Fitting a helical minibinder to Mucilaginibacter DinB

This site on the damage-inducible protein DinB from Mucilaginibacter poses a problem of mixed chemistry. Its helices and loops place hydrophobic side chains among acids and amides, so a binder must cover greasy surface without leaving buried polar groups unpaired.

The target sequence is: MKDYFLKLLAYDYYANKLILQSIKEMGNPTEPIRLMSHTLGAQQVWLGRCVGDPNAQKGAIWPEWEPDDLYQINEENHQLWVNFLNRETDLNRKVSYVNSKGDSFSDTLSDILAHLVNHGTHHRAQIGQLLKTAELDKLPVTDYIFFIRNMHQSN

The starting 69-residue binder is: QSAEEIIRLFQTIARRYRKNPNFRFLLRLFEAAAESGNEDAQMIVLSLFQSIAARRRRKRRRRKRRRRQ

Co-folded model of the target and the binder:
Amino acid sequence: MKDYFLKLLAYDYYANKLILQSIKEMGNPTEPIRLMSHTLGAQQVWLGRCVGDPNAQKGAIWPEWEPDDLYQINEENHQLWVNFLNRETDLNRKVSYVNSKGDSFSDTLSDILAHLVNHGTHHRAQIGQLLKTAELDKLPVTDYIFFIRNMHQSN
Amino acid sequence: QSAEEIIRLFQTIARRYRKNPNFRFLLRLFEAAAESGNEDAQMIVLSLFQSIAARRRRKRRRRKRRRRQ
Repeated sequence: MKDYFLKLLAYDYYANKLILQSIKEMGNPTEPIRLMSHTLGAQQVWLGRCVGDPNAQKGAIWPEWEPDDLYQINEENHQLWVNFLNRETDLNRKVSYVNSKGDSFSDTLSDILAHLVNHGTHHRAQIGQLLKTAELDKLPVTDYIFFIRNMHQSN
Repeated sequence: QSAEEIIRLFQTIARRYRKNPNFRFLLRLFEAAAESGNEDAQMIVLSLFQSIAARRRRKRRRRKRRRRQ
């Protein structure tokens, strides 16, 4: 189970890199940058929750980062999640946290990992739509199956 | 002691990375882990800092070699 989630996190990191390249080619449009910043900020909020930071929800989920910093943030977020996951021994453990509304939750760690990947895919789809509307000639191929084919390519 | 060494290492690394765009997040994450006694969470942050420092040392050594050519 851990190796599968490491592969999913590698996919999410790779797909975010491709989208960030396309955003830069379009001159760093404001809304794609805002959505990518949100995606990366949410990764930080979730990591804080998983390590028991009681103030995790006070993190900036709409951070105002410089566009060129997003590459480094994506890489560092990924490395932190890999470091975290490699040290975990029970992916079925519950993670307790309180959201910004004061509501209490208890979610399974494996469901949180799946959510991170799904959340990334969700916002990459929104960004892709915005780039297509701005007439980017070719969207990057961020389908999970193409990532997998490239990993398993050839002998 | 191990705890004092970890705190000193973090303080040294934090001074170097004040301009890192993730600095506030990393600092908050480490402080929360330290307050809760979560050594695993402390180590995920320190491991990232150590990795960054190692890359900077290699980059600096390469620049010195080029300047001597």

All structures and binding outcomes here come from computation, and none has been measured. Each variant carries substitutions in the binder and is compared with the reference, the best design up to that point.

The variant with p.Asn20Ser and p.Leu48Gln is a better predicted binder and becomes the reference. In binder helix 3, Leu48 lay against target Glu76, Gln79 and Leu80. Glutamine keeps the Leu80 contact and hydrogen-bonds to Gln79, suggesting that an amide suits this partly polar patch. Binder residue 20, in a loop, loses its hydrogen bond to target Glu76 and only grazes Gln72. Neither substitution can be credited alone.

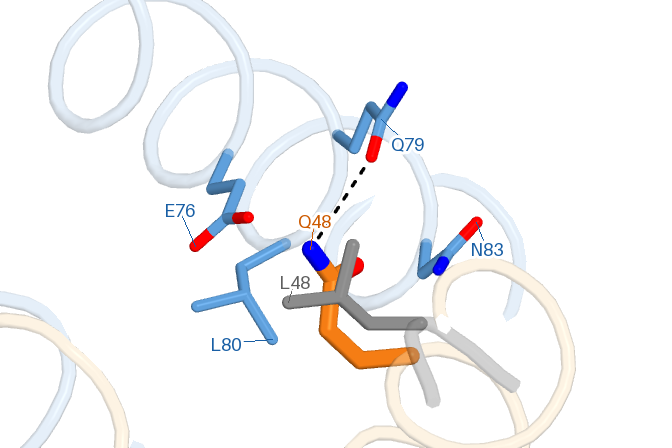
Close-up of p.Leu48Gln with target Glu76, Gln79, Leu80 and Asn83, showing the old side chain in gray, the new in orange and target residues in blue. The close-ups each come from a single predicted structure, whose polar contacts are dashed; the text counts only contacts that most of the models share.

Adding p.Ser2Thr, p.Asn22Val and p.Ser36Arg gives a better predicted binder, and all three are carried forward. In helix 2, residue 22 trades hydrogen bonds to target Gln44 and Glu76 for packing against Ile73 and Glu76. Arg36 reaches the backbone of target Gly52, where serine had no lasting contact, while residue 2 stays off the interface. The pose shifts, and binder Gln48 now hydrogen-bonds to target Asn83 and the Leu80 backbone. Any of these changes may contribute.

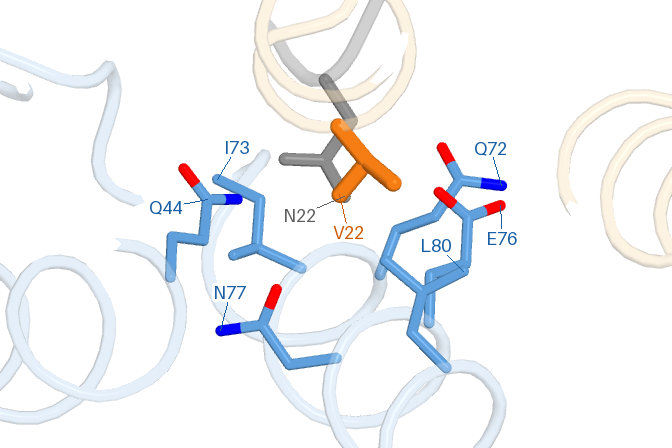
Close-up of p.Asn22Val with target Gln44, Ile73 and Glu76.

With p.Pro21Met and p.Leu26Ile, the design is a far poorer predicted binder. In the reference, helix 2 sets Pro21 against target Trp65 and Ile73, and Leu26 against Leu80. The variant cannot be placed reliably, so its contacts are unknown. Both replacements are hydrophobic, which suggests that shape also matters.

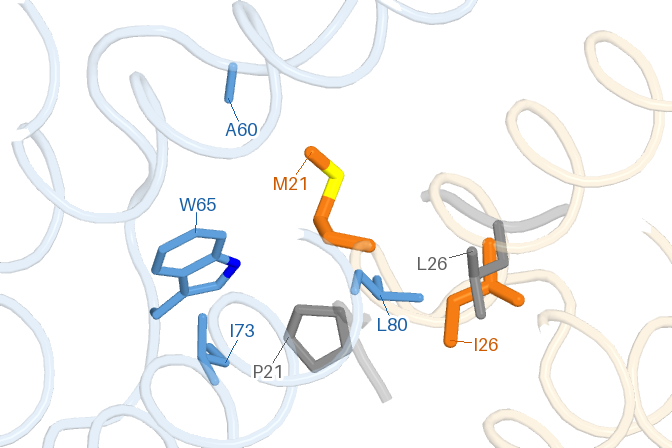
Close-up of p.Pro21Met and p.Leu26Ile with target Trp65, Ile73 and Leu80.

The substitution p.Arg28Ile makes neither a better nor a poorer predicted binder, and the reference stays. This helix 2 position loses its salt bridge to target Asp53, and binder Leu29 moves from target Val51 to Gly48. The bridge appears dispensable, perhaps because water competes for both charges.

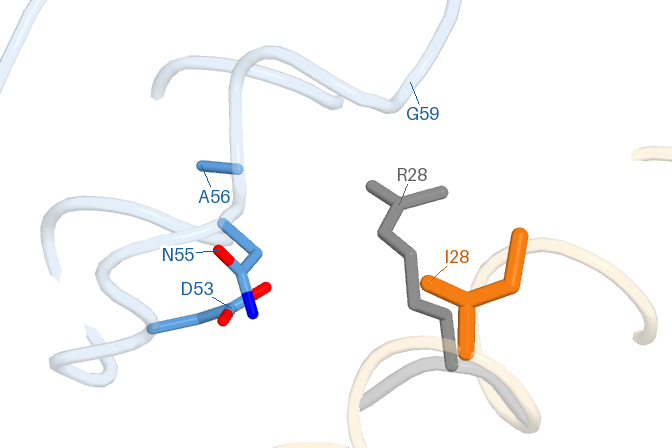
Close-up of p.Arg28Ile with target Asp53 and Asn55.

Combining p.Pro21Val, p.Ala32Val and p.Arg36His yields a much poorer predicted binder, with no dependable placement. The proline is replaced again, valine adds bulk where Ala32 skimmed target Asp53 and Pro54, and histidine may be too short to reach the Gly52 backbone as Arg36 did. Their effects cannot be separated.

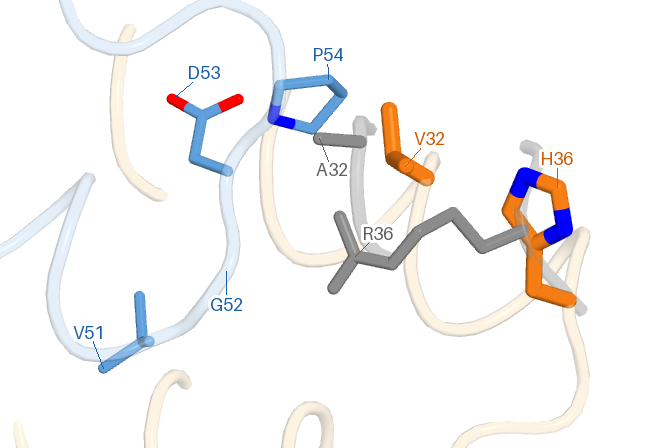
Close-up of p.Arg36His and p.Ala32Val, laid onto the earlier pose, with target Gly52, Asp53 and Pro54.

The set p.Phe25Tyr, p.Arg28Lys and p.Gln48Ile results in a far poorer predicted binder whose position is uncertain. In helix 2, Phe25 covered target Gln44, Leu47, Gly48 and Leu80, where an added hydroxyl may fit badly. Isoleucine cannot make the side-chain hydrogen bonds of binder Gln48, while lysine preserves the charge at 28.

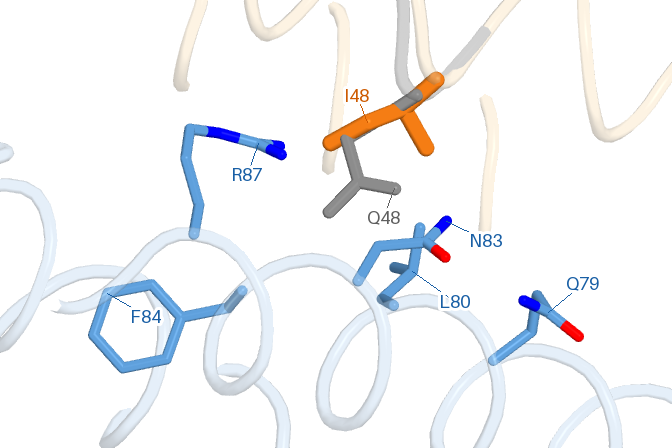
Close-up of p.Gln48Ile, laid onto the earlier pose, with target Leu80 and Asn83.

The variant carrying p.Leu26Trp, p.Arg36Tyr and p.Gln48Met is a much poorer predicted binder. No trustworthy pose emerges. Tryptophan may crowd target Leu80, tyrosine may miss the Gly52 backbone, and methionine resembles glutamine in length but lacks the amide that paired with target Asn83.

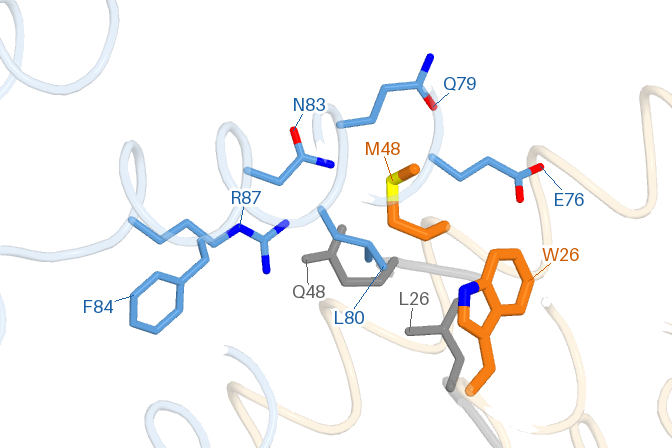
Close-up of p.Gln48Met and p.Leu26Trp with target Leu80, Asn83 and Phe84.

Together, p.Phe25Leu and p.Arg55Ile give about as good a predicted binder as the reference, which is retained. Leu25 touches only target Gln44, much less than the ring covered. In helix 3, residue 55 gives up a salt bridge to target Glu75 but rests against Glu75 and Gln79. A loss at one position may offset a gain at the other.

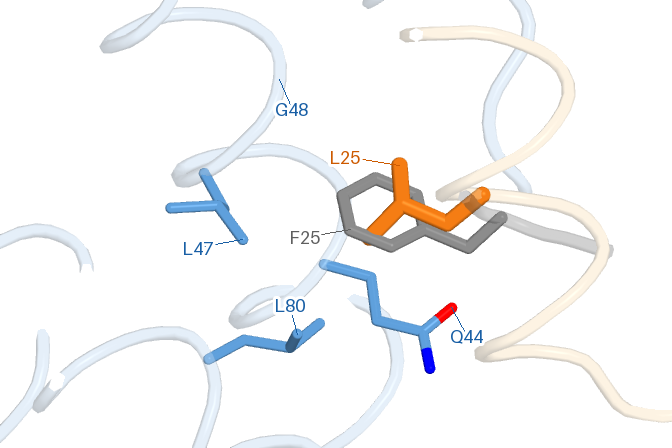
Close-up of p.Phe25Leu with target Gln44, Leu47, Gly48 and Leu80.

On its own, p.Arg56Asn makes a poorer predicted binder. From helix 3, Arg56 formed a hydrogen bond to target Gln72 and a salt bridge to Glu76, whereas the short, neutral asparagine holds neither. The pose shifts and binder Gln48 loses its hydrogen bonds, suggesting that the arginine anchors the helix.

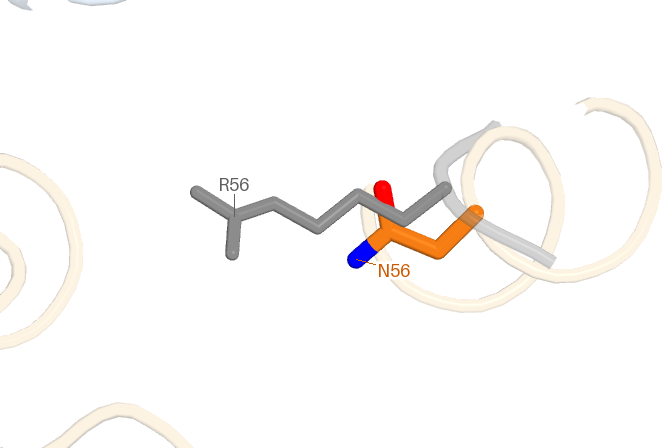
Close-up of p.Arg56Asn, with the old binder laid onto the new pose.

The variant with p.Pro21Phe is a far poorer predicted binder and has no reliable placement. This isolates binder position 21, where the compact proline probably fits against target Trp65 and Ile73, or shapes the start of helix 2, in a way that phenylalanine cannot.

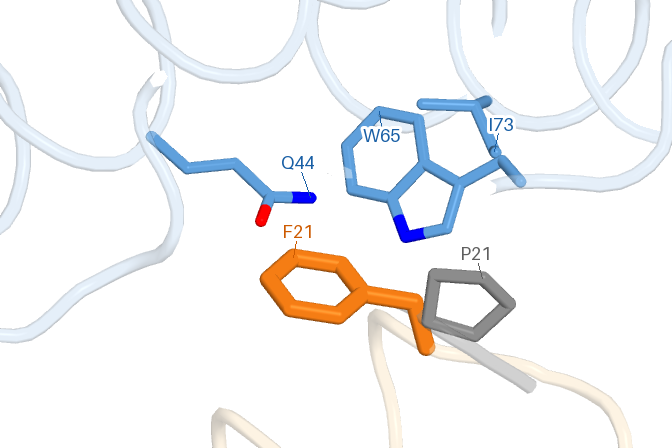
Close-up of p.Pro21Phe, laid onto the earlier pose, with target Trp65 and Ile73.

With p.Val22Leu, p.Phe25Thr and p.Gln48His, the design becomes a much poorer predicted binder whose pose is unresolved. Leucine enlarges the side chain beside target Ile73, threonine removes the ring over Leu47 and Gly48, and histidine alters the hydrogen-bonding geometry near Asn83. Any could be responsible.

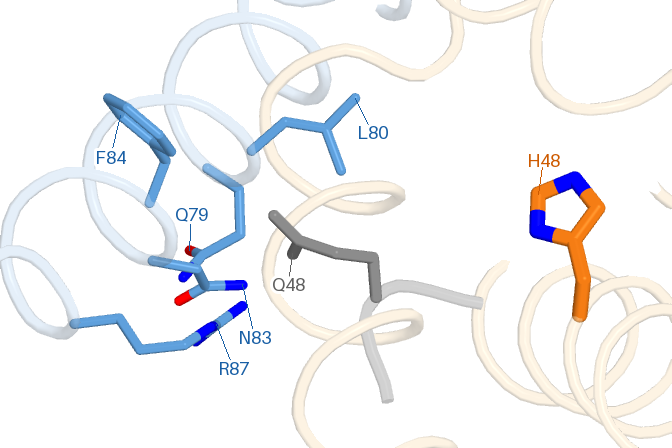
Close-up of p.Gln48His, laid onto the earlier pose, with target Leu80 and Asn83.

The pair p.Arg56Lys and p.Lys59Tyr produces a poorer predicted binder. Lys56 keeps the positive charge but finds no stable partner, and residue 59, further along helix 3, loses its salt bridge to target Glu75. The pose shifts, separating binder Gln48 from target Asn83. Charge alone may not replace arginine's reach and hydrogen bonding, although the second substitution clouds that inference.

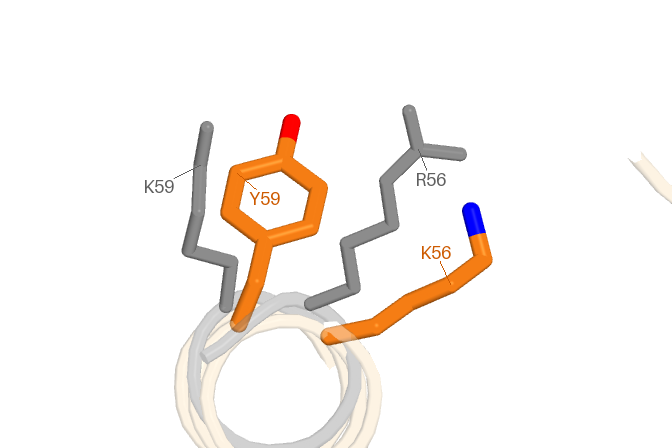
Close-up of p.Arg56Lys and p.Lys59Tyr, with the old binder laid onto the new pose.

Introducing p.Phe25Met, p.Arg56Tyr and p.Lys59His gives a far poorer predicted binder, which cannot be positioned with confidence. It replaces both the aromatic ring and the cations that paired with target Glu76 and Glu75, so the loss may be cumulative.

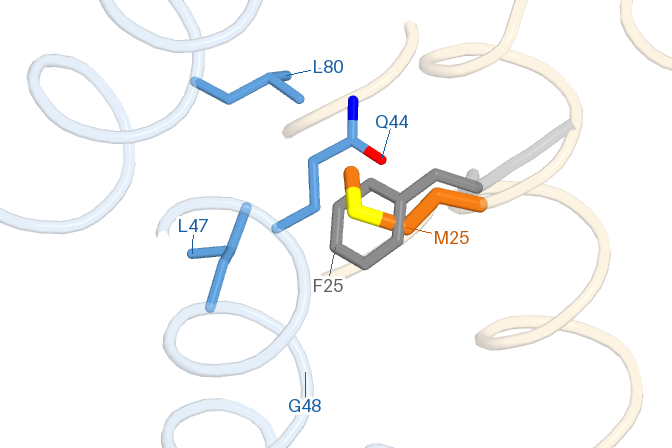
Close-up of p.Phe25Met with target Gln44, Leu47, Gly48 and Leu80.

The variant with p.Arg28Met and p.Ser51Asn is a poorer predicted binder. Met28 only brushes target Asp53 and Asn55. In helix 3, residue 51 loses its hydrogen bond to target Asn83, and nearby binder Gln48 loses its bond to the target Leu80 backbone. Since isoleucine was tolerated at 28, the change at 51 is the likelier cause.

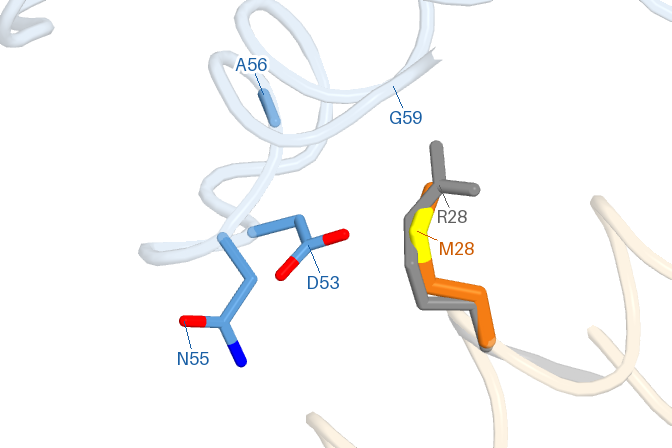
Close-up of p.Arg28Met with target Asp53 and Asn55.

The substitution p.Leu29Gly leaves a poorer predicted binder. Leu29 lay against target Val51 and Asp53, but glycine hardly reaches Asp53, and the salt bridge from binder Arg28 also disappears. Glycine probably leaves a gap and may loosen helix 2.

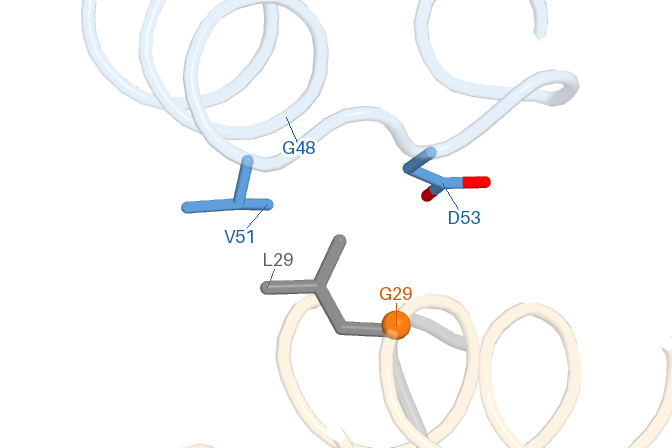
Close-up of p.Leu29Gly with target Gly48, Val51 and Asp53.

Pairing p.Arg56Asp with p.Lys59Ser makes a poorer predicted binder. Neither new residue holds the target, the pose shifts, and binder Gln48 again loses its hydrogen bonds. An acid is presumably ill suited to approach target Glu75 and Glu76.

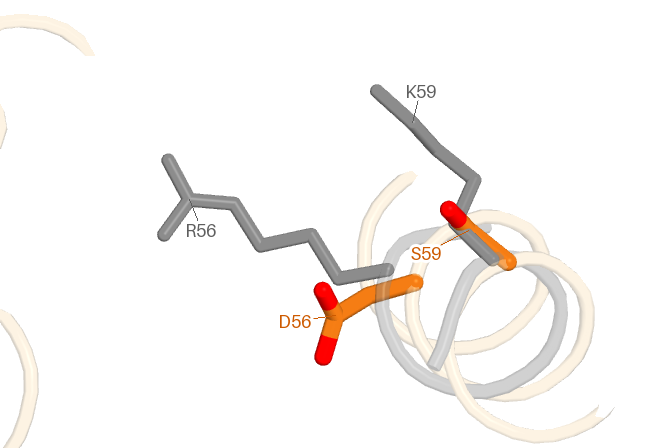
Close-up of p.Arg56Asp and p.Lys59Ser, with the old binder laid onto the new pose.

With p.Phe25Gln and p.Arg55Lys, the design is a much poorer predicted binder, and its placement is unreliable. Lysine retains the charge that faced target Glu75, so the polar replacement of the ring against Leu47 and Leu80 is the more plausible, though unproven, cause.

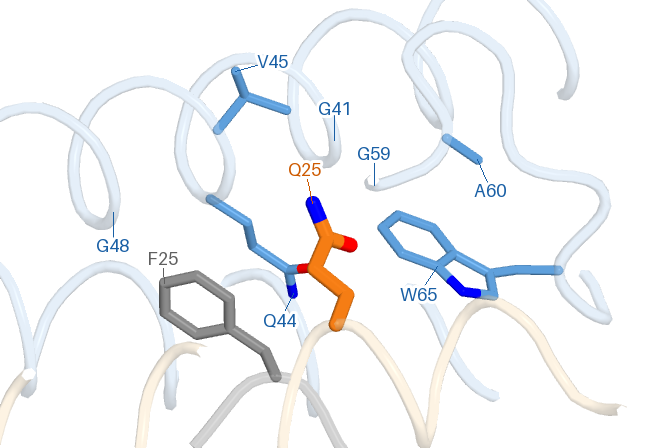
Close-up of p.Phe25Gln with target Gln44, Val45 and Gly48.

The substitution p.Arg55Leu gives a better predicted binder and enters the reference. Leucine loses the salt bridge to target Glu75 but still lies against that residue. Binder Lys59 keeps its own bridge to Glu75 and now nestles against it too. One cation may suffice here, with leucine supplying nonpolar contact.

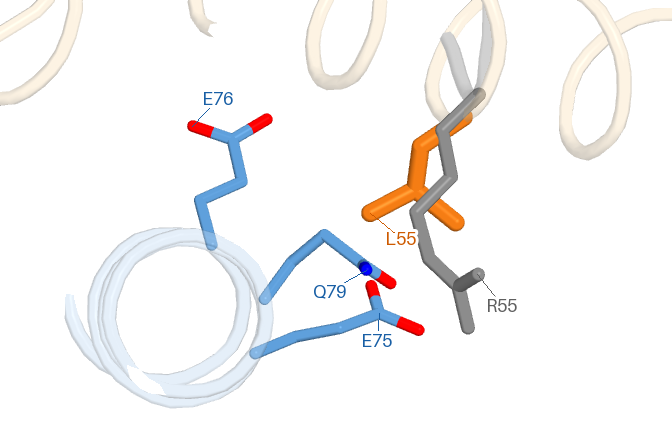
Close-up of p.Arg55Leu with target Glu75, Glu76 and Gln79.

Combining p.Leu29Arg and p.Ile52Met yields a far poorer predicted binder with no settled pose. Arginine puts a charge where leucine met target Val51, and flexible methionine replaces the helix 3 isoleucine seated against target Glu76, Gln79 and Leu80. Either could disrupt the fit.

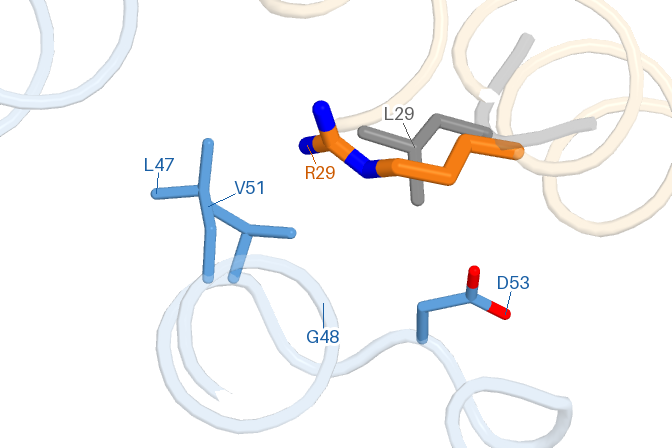
Close-up of p.Leu29Arg with target Leu47, Val51 and Asp53.

The best design carries p.Ser2Thr, p.Asn20Ser, p.Asn22Val, p.Ser36Arg, p.Leu48Gln and p.Arg55Leu. It is a far better predicted binder than the start, and its interface is modelled with confidence.

Its sequence is: QTAEEIIRLFQTIARRYRKSPVFRFLLRLFEAAAERGNEDAQMIVLSQFQSIAALRRRKRRRRKRRRRQ

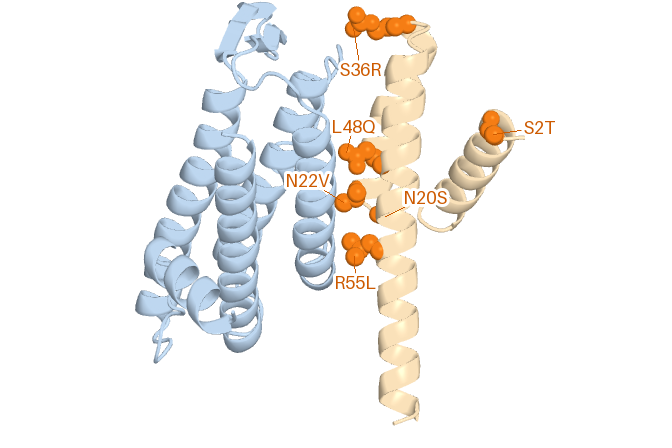
The final complex, with the target pale blue, the binder pale orange and side chains that differ from the start as orange spheres.

The predictions favor a nonpolar face on binder helix 2: Pro21 and Val22 near target Trp65 and Ile73, Phe25 and Leu26 around target Leu80, and Leu29 against target Val51. Binder Arg36 reaches the target Gly52 backbone, while the charge at binder position 28 seems optional. On helix 3, the predictions favor Gln48 and a small Ser51 hydrogen-bonding to target Asn83, hydrophobic Ile52 and Leu55, and Arg56 and Lys59 pairing with target Glu76 and Glu75. They disfavor replacing binder Pro21 or Arg56 and stripping the side chain from Leu29. Polar residues at 25 and replacements for Gln48 also look unpromising, though these were tested only alongside other substitutions.